Interviewer: The target is a DUF7674 domain-containing protein from Bacillota: MNKKSEEFLKVMLDFLPSADDAYRKSIADYGEVLETVIIEDIFMPEIIKLLSEERNINLLESIFKYFEEVSNDEDAHLKNIFSITVLEILGNDRTILGTAQKYMGTKTIQLQIEADRALGRI

The starting nanobody, numbered sequentially along its chain, is: QLQLVESGGGLVQAGGSMRLSCAASGTSDIRSMGWHRQAPGKQRELVAKIILSIDVYDDSVKGRFTISRDNTKNTVYLQMNSLKVEDTAVYYCAARDRDPIDIGYWGQGTQVTVSS

A model of the two together, with the target as the first chain:
């Protein structure tokens, strides 16, 4: 795991502190940090819930502001992890994606389109 | 190994203002700092925090509270304006450093009481 993807996981824990116990359990269960498992199974369910409820607008705006920083990062591994986890899951449901696009910056929208094309969704 | 010291709480009338501060002592690279609050009979909830360069606010305080940080002193401030009785709570400073484990640090809390 490179330094950029490690920072991504830690920053997501700062946004989503309710995920702390599940994060620790995942490391204990697998004996290592599995980046894609943590993002897909722990962080994304909480992000999907935030998007479906739209109750915590400022938190959503802040998370997607960070996603725009990630989308503009020069680190190819970080952007690949982000694309194959966050963006693939956001693209699974048209309603969720439509809501998420309200918060996405320009680069994140571009990467979302690329991810959806790579999966044959568009 | 990080210690957090809050100051600034107390009694204030509704519509008034108050500023909280939280100084972090010890090492080193702090990834995030901010404030949570707990009203009687309620769960502790986020008020505001700074994560790297990004400010996060709970919807209930947006436009009324402003968080800021002085990195040279490892200190975070919460300016609370237009206070409401509903803002009455114990306010806790919280921080995380950049160590690889998700160790969270909490202050002792400071009471803020908003009277009508």
């Amino acid at each position: 795991m490179n330094k950029k993807s490690e920072e991504f996981l830690k920053v997501m824990l700062d946004f989503l502190p309710s995920a702390d116990d599940a994060y620790r359990k995942s490391i204990a269960d697998y004996g290592e940090v599995l980046e894609t498992v943590i993002i897909e199974d722990i962080f994304m369910p909480e992000i999907i819930k935030l998007l479906s409820e739209e109750r915590n607008i400022n938190l959503l705006e802040s998370i997607f502001k960070y996603f725009e920083e990630v989308s503009n990062d020069e680190d190819a591994h970080l952007k690949n992890i982000f694309s194959i986890t966050v963006l693939e899951i956001l693209g699974n449901d048209r309603t969720i994606l439509g809501t998420a696009q309200k918060y996405m910056g320009t680069k994140t929208i571009q990467l979302q389109i690329e991810a959806d094309r790579a999966l044959g969704r568009i | 190994q990080l210690q957090l010291v809050e100051s600034g709480g107390g009694l204030v009338q509704a519509g008034g203002s108050m500023r909280l501060s939280c100084a972090a002592s010890g090492t080193s690279d702090i990834r995030s700092m901010g404030w949570h609050r707990q009203a009687p009979g309620k769960q502790r909830e986020l008020v505001a925090k700074i994560i790297l360069s990004i400010d996060v606010y709970d919807d209930s305080v947006k436009g009324r509270f402003t968080i800021s940080r002085d990195n040279t002193k490892n200190t975070v401030y919460l300016q609370m304006n237009s206070l409401k009785v509903e803002d009455t709570a114990v306010y806790y400073c919280a921080a995380r450093d950049r160590d690889p484990i998700d160790i969270g640090y909490w202050g002792q809390g400071t009471q803020v009481t908003v009277s009508s």

Designer: All structures and outcomes here are computed predictions, not laboratory measurements.

Interviewer: The first design makes the replacements R96Y and D102I in the binder's CDR3. What happens?

Designer: R96 forms salt bridges with target D14 and D20, while D102 grazes target R24. Predicted affinity falls, so the starting design stays. Both new side chains only brush the target, probably too lightly to make up for the salt bridges, even with added CDR2 contacts.

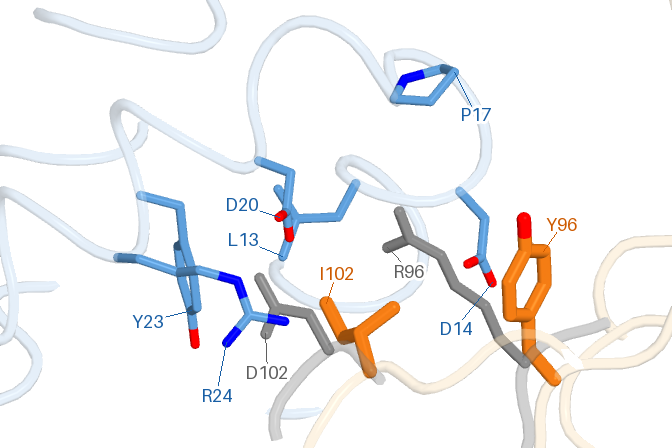
R96Y and D102I near target D14, D20 and R24, with old side chains gray, new ones orange and target residues blue. In every panel, a dashed line is a polar contact in that particular model; some don't hold up in repeat predictions, and the text doesn't count them.

Interviewer: What about R98W with I101V, in the same loop?

Designer: R98 makes a salt bridge with target E7, and I101 has no lasting contact. This design is far more likely to bind, by the model, and becomes the best design so far. W98 lies against target E7 and K10, and its backbone hydrogen-bonds to K10. The broad ring plausibly suits the carbon stretches of those charged side chains, though the two replacements aren't tested separately.

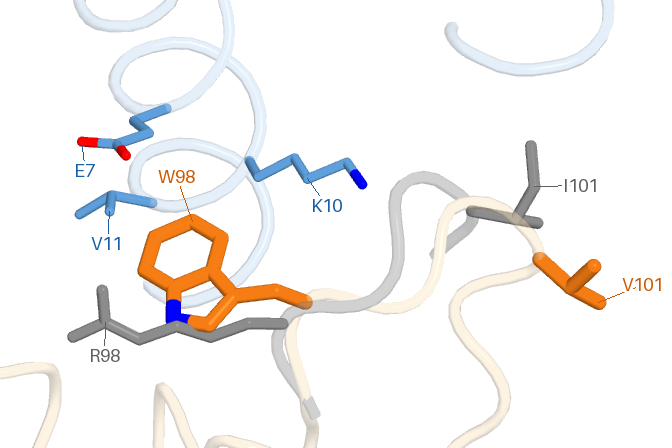
R98W and I101V with target E7, K10 and V11.

Interviewer: Keeping those, what does D102L do?

Designer: D102 now hydrogen-bonds through its backbone to target R24. Predicted affinity rises, and the leucine is kept. It nestles among target L13, D20, Y23 and R24, while binder W98 reaches target V11 and binder V101 meets target K10. Leucine likely fits this partly nonpolar patch better than a negative charge beside target D20.

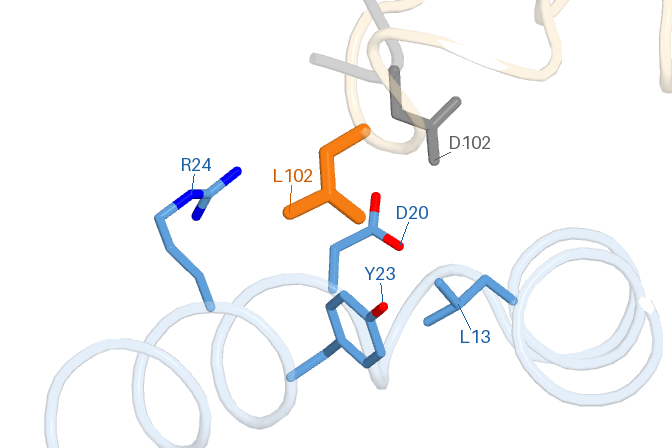
D102L with target L13, D20, Y23 and R24.

Interviewer: And V56F in CDR2?

Designer: V56 rests against target F15. The calculation strongly disfavors the replacement, so valine stays. F56 touches target F15, L59 and S62, and those added contacts don't explain the drop. The ring may be too bulky here.

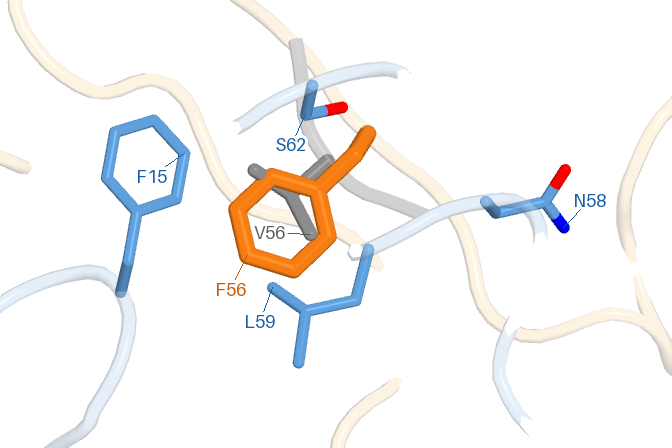
V56F with target F15, L59 and S62.

Interviewer: How do S32R in CDR1 and I54W in CDR2 fare together?

Designer: S32 hydrogen-bonds to target D14, and I54 sits among target F15, S62, K65, Y66 and E69. Predicted affinity falls sharply, and neither is kept. The model can't place this binder reliably. Either larger side chain could crowd the interface.

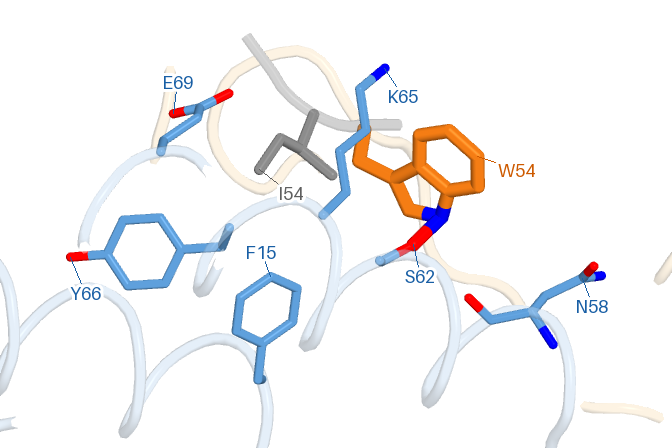
I54W with target F15, S62, K65, Y66 and E69.

Interviewer: Suppose the binder takes I54Y and V56I?

Designer: Both original residues touch target F15, with I54 also spanning the target helix from S62 to E69. The pair is less likely to bind, by the model, than the best design so far. Y54 loses target S62 and E69, although I56 adds target L59. Binder S53 also loses its hydrogen bond to target E69, suggesting that extra bulk shifts the loop.

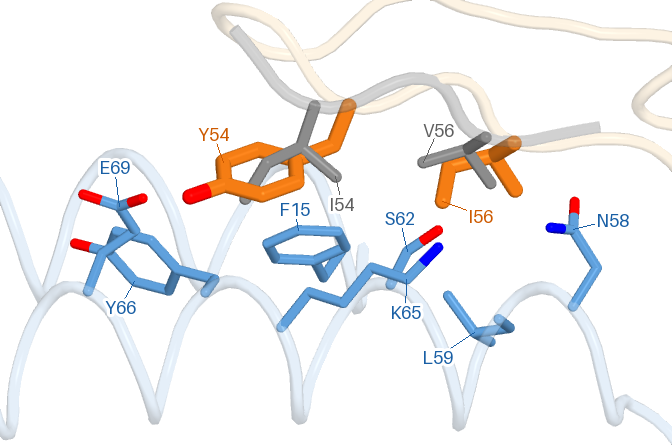
I54Y and V56I with target F15, L59, K65 and Y66.

Interviewer: What comes of R31P in CDR1 with I51P in CDR2?

Designer: R31 forms a salt bridge with target D14 and hydrogen-bonds to the backbone of target K10. I51 covers target D14 and F15. The design is heavily disfavored by the calculation and dropped. Its binding geometry is uncertain, but proline lacks arginine's charge and restricts the backbone, which could distort either loop.

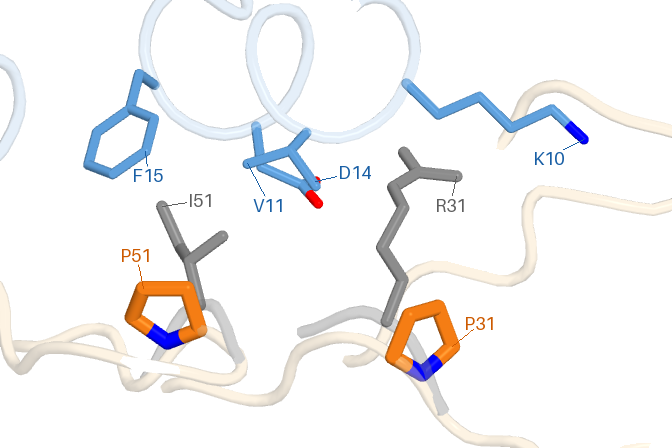
R31P and I51P laid onto the earlier design's pose, near target K10, D14 and F15.

Interviewer: And the binder replacements S32T and L102F?

Designer: S32 sits against target D14 and hydrogen-bonds to it, while L102 contacts target L13, D20, Y23 and R24. Predicted affinity falls, so both are set aside. T32 keeps the hydrogen bond without the close packing. F102 trades target L13 and D20 for I27. Either residue may fit less snugly.

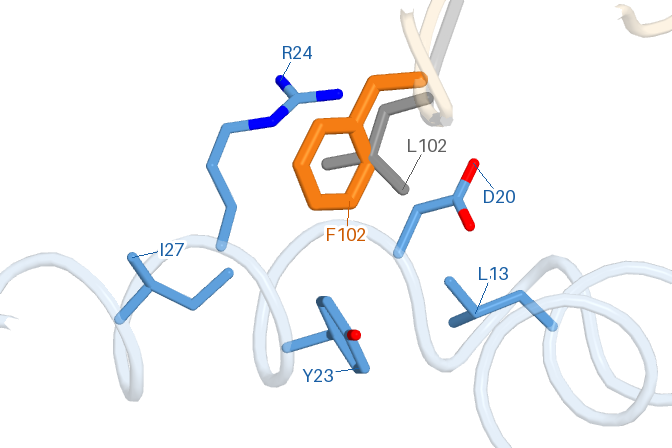
L102F with target L13, D20, Y23, R24 and I27.

Interviewer: What does I51L do on its own?

Designer: Binder I51 lies over target D14 and F15. By the model, the leucine version is less likely to bind, and isoleucine stays. L51 adds target V11, but binder R31 and S32 lose packing against target D14, and binder I54 leaves target F15. Moving the side chain's branch point seems to unsettle its neighbors.

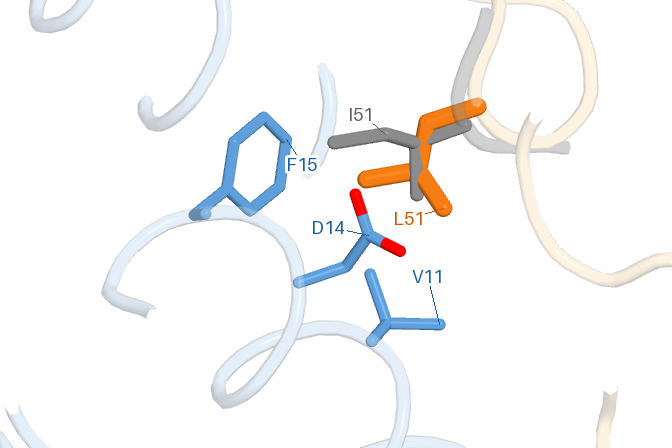
I51L with target V11, D14 and F15.

Interviewer: How about M33I in CDR1 with D97V in CDR3?

Designer: Neither original residue touches the target consistently. The calculation favors the pair, making this the best design so far. The new residues make no lasting contact either, so contacts don't explain the gain. Their beta-branched side chains might steady the loops.

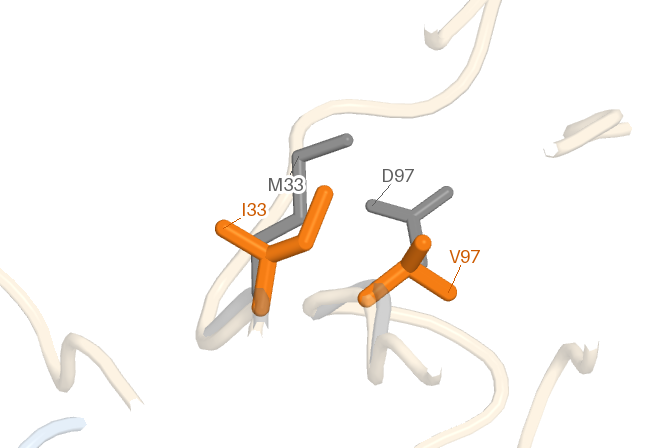
M33I and D97V, with no target residue close enough to be drawn.

Interviewer: From there, what happens with W98Y and L102F in CDR3?

Designer: W98 covers target E7, K10 and V11, and L102 now touches target D20, Y23 and R24. Predicted affinity falls, and neither carries forward. Y98 retains only packing against target K10, while F102 moves to target K10 and L13. The loop apparently covers both patches less well.

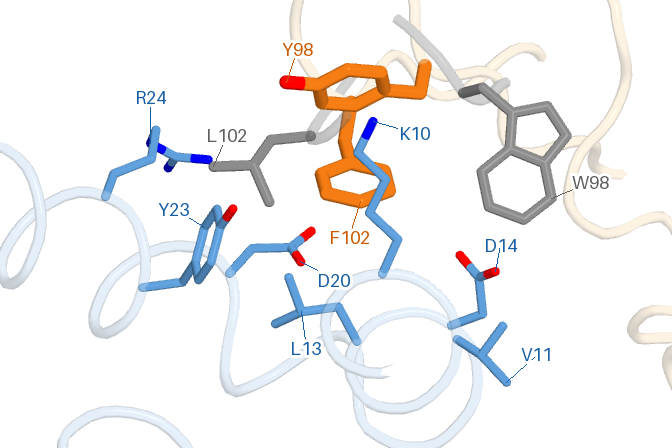
W98Y and L102F with target K10, V11, L13, Y23 and R24.

Interviewer: And D55E in CDR2?

Designer: D55 hydrogen-bonds through its backbone to target S62. Predicted affinity is essentially unchanged, so aspartate stays. E55 makes the same bond, and binder K62 gains a salt bridge with target E61 without evident benefit. Side-chain length probably matters little because the backbone makes the contact.

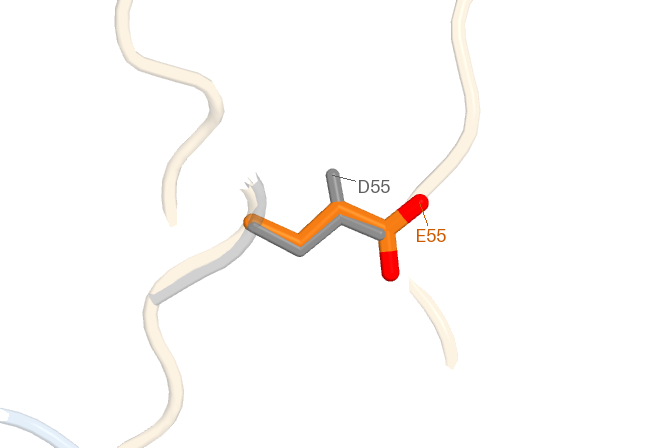
D55E, with no target residue close enough to be drawn.

Interviewer: What about I51F with Y57V, also in CDR2?

Designer: I51 contacts target D14 and F15, while Y57 only skims target N58. The model makes this design much less likely to bind, and it is discarded. No dependable arrangement of the complex emerges. Phenylalanine may crowd position 51, or Y57 may support the loop.

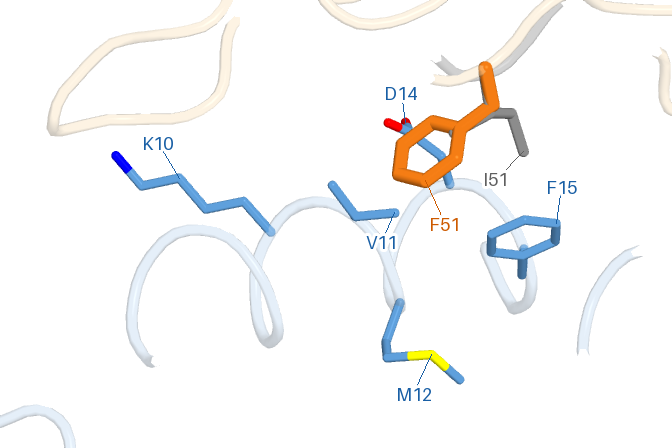
I51F laid onto the earlier design's pose, near target V11, D14 and F15.

Interviewer: How does the binder respond to W98N and V101Q?

Designer: Both original residues lean on target K10, with W98 also covering target E7 and V11. The pair is disfavored by the calculation and isn't kept. N98 has no lasting contact, and Q101 just grazes target R24. Binder R31, S32 and S53 lose hydrogen bonds too. The polar amides probably can't replace the nonpolar surface around target K10.

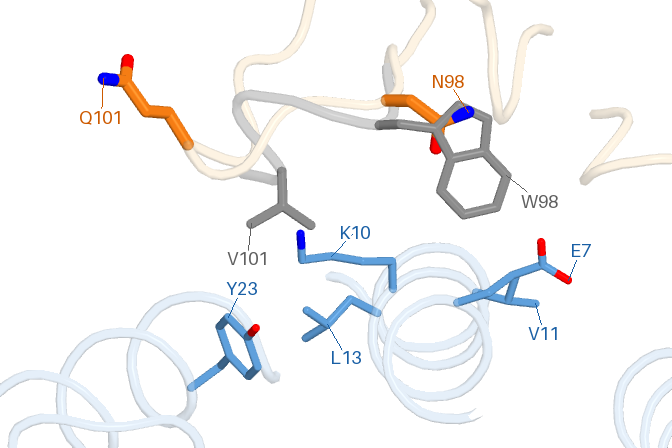
W98N and V101Q with target E7, K10 and V11.

Interviewer: What if the binder carries R31Y and V101Y?

Designer: R31 pairs with target D14, and both original residues touch target K10. Predicted affinity falls, leaving the best design so far in place. Y31 still hydrogen-bonds to the backbone of target K10 and adds target V11, but the salt bridge is gone. Y101 leaves target K10 and makes a backbone hydrogen bond to target R24, while binder R96 loses its bridge to target D20. Either replacement could be responsible.

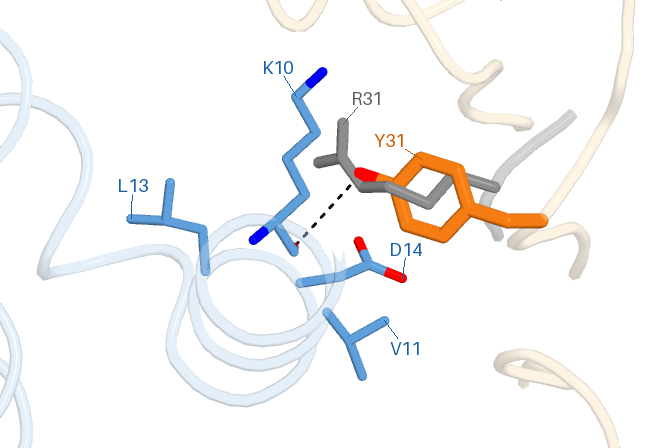
R31Y with target K10, V11, L13 and D14.

Interviewer: And R31Y alone?

Designer: Binder R31 again starts against target K10 and D14. This design is also less likely to bind, by the model, so arginine stays. Y31 makes the same contacts as in the pair, and binder W98 loses target V11 and its backbone bond to target K10. Binder K49 and R96 form salt bridges with target D14, but apparently don't compensate for the lost arginine.

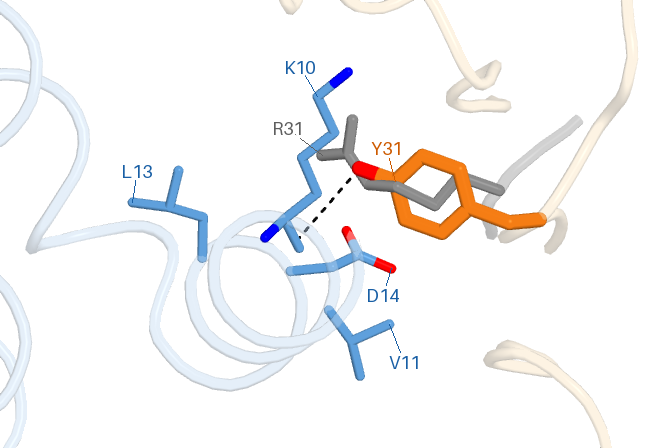
R31Y alone with target K10, V11, L13 and D14.

Interviewer: What do L52W and V56Y do in CDR2?

Designer: L52 touches target V11, and V56 touches target F15. Predicted affinity falls steeply, and both are rejected. The binder's placement becomes uncertain. Crowding is plausible and would agree with V56F, though the effect of L52W isn't isolated.

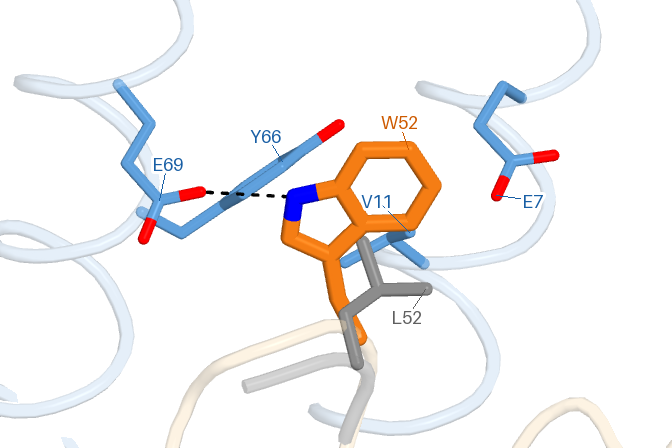
L52W with target E7, V11, Y66 and E69.

Interviewer: And S32N with I51T in the binder?

Designer: S32 hydrogen-bonds to target D14, while I51 rests on target D14 and F15. The calculation strongly disfavors this design, so it is dropped. There is no reliable complex to interpret. Asparagine may be too long for serine's place, or threonine too small and polar beside target F15.

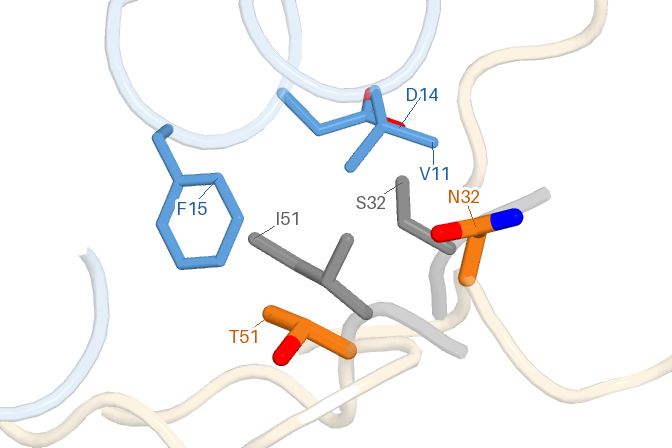
S32N and I51T laid onto the earlier design's pose, near target V11, D14 and F15.

Interviewer: Which design is best overall?

Designer: The one carrying M33I, D97V, R98W, I101V and D102L. Its interface is confidently predicted, and by the model it is far more likely to bind than the start. Its sequence is: QLQLVESGGGLVQAGGSMRLSCAASGTSDIRSIGWHRQAPGKQRELVAKIILSIDVYDDSVKGRFTISRDNTKNTVYLQMNSLKVEDTAVYYCAARVWDPVLIGYWGQGTQVTVSS

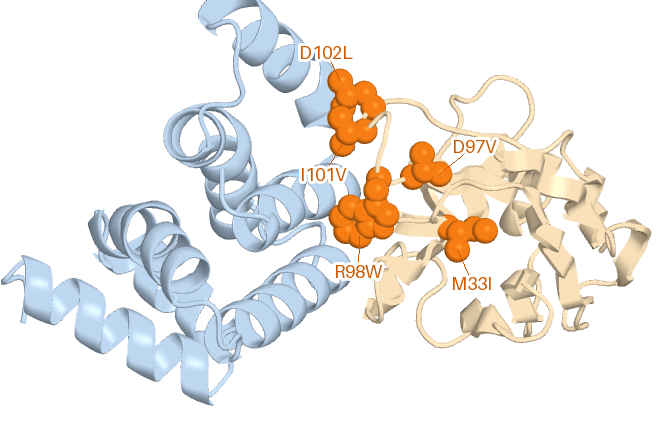
The whole final complex, with the target pale blue, the binder pale orange and side chains that differ from the start as orange spheres.

Interviewer: What does this target want from a binder?

Designer: In CDR3, the predictions favor nonpolar side chains shaped to the target's helices: tryptophan at 98 over target E7, K10 and V11, with valine at 101 alongside, and leucine at 102 against target D20, Y23 and R24. Binder I33 and V97 are favored as a pair despite lacking steady contact.

They also favor keeping the polar partners: binder R31 for its salt bridge to target D14, the small S32 for its hydrogen bond there, and probably R96 for target D20. Binder S53 bonds to target E69, and framework D59 and K62 to target N58, though none of these three is varied.

Around target V11 and F15, the predictions favor the binder's existing aliphatic set of I51, L52, I54 and V56, while position 55 accepts either acidic residue. They argue against aromatic rings in that set, prolines at 31 and 51 together, and polar amides at 98 and 101 together. Much of that evidence comes from paired replacements, but V56F and I51L each show that touching more of the target can still lower predicted affinity.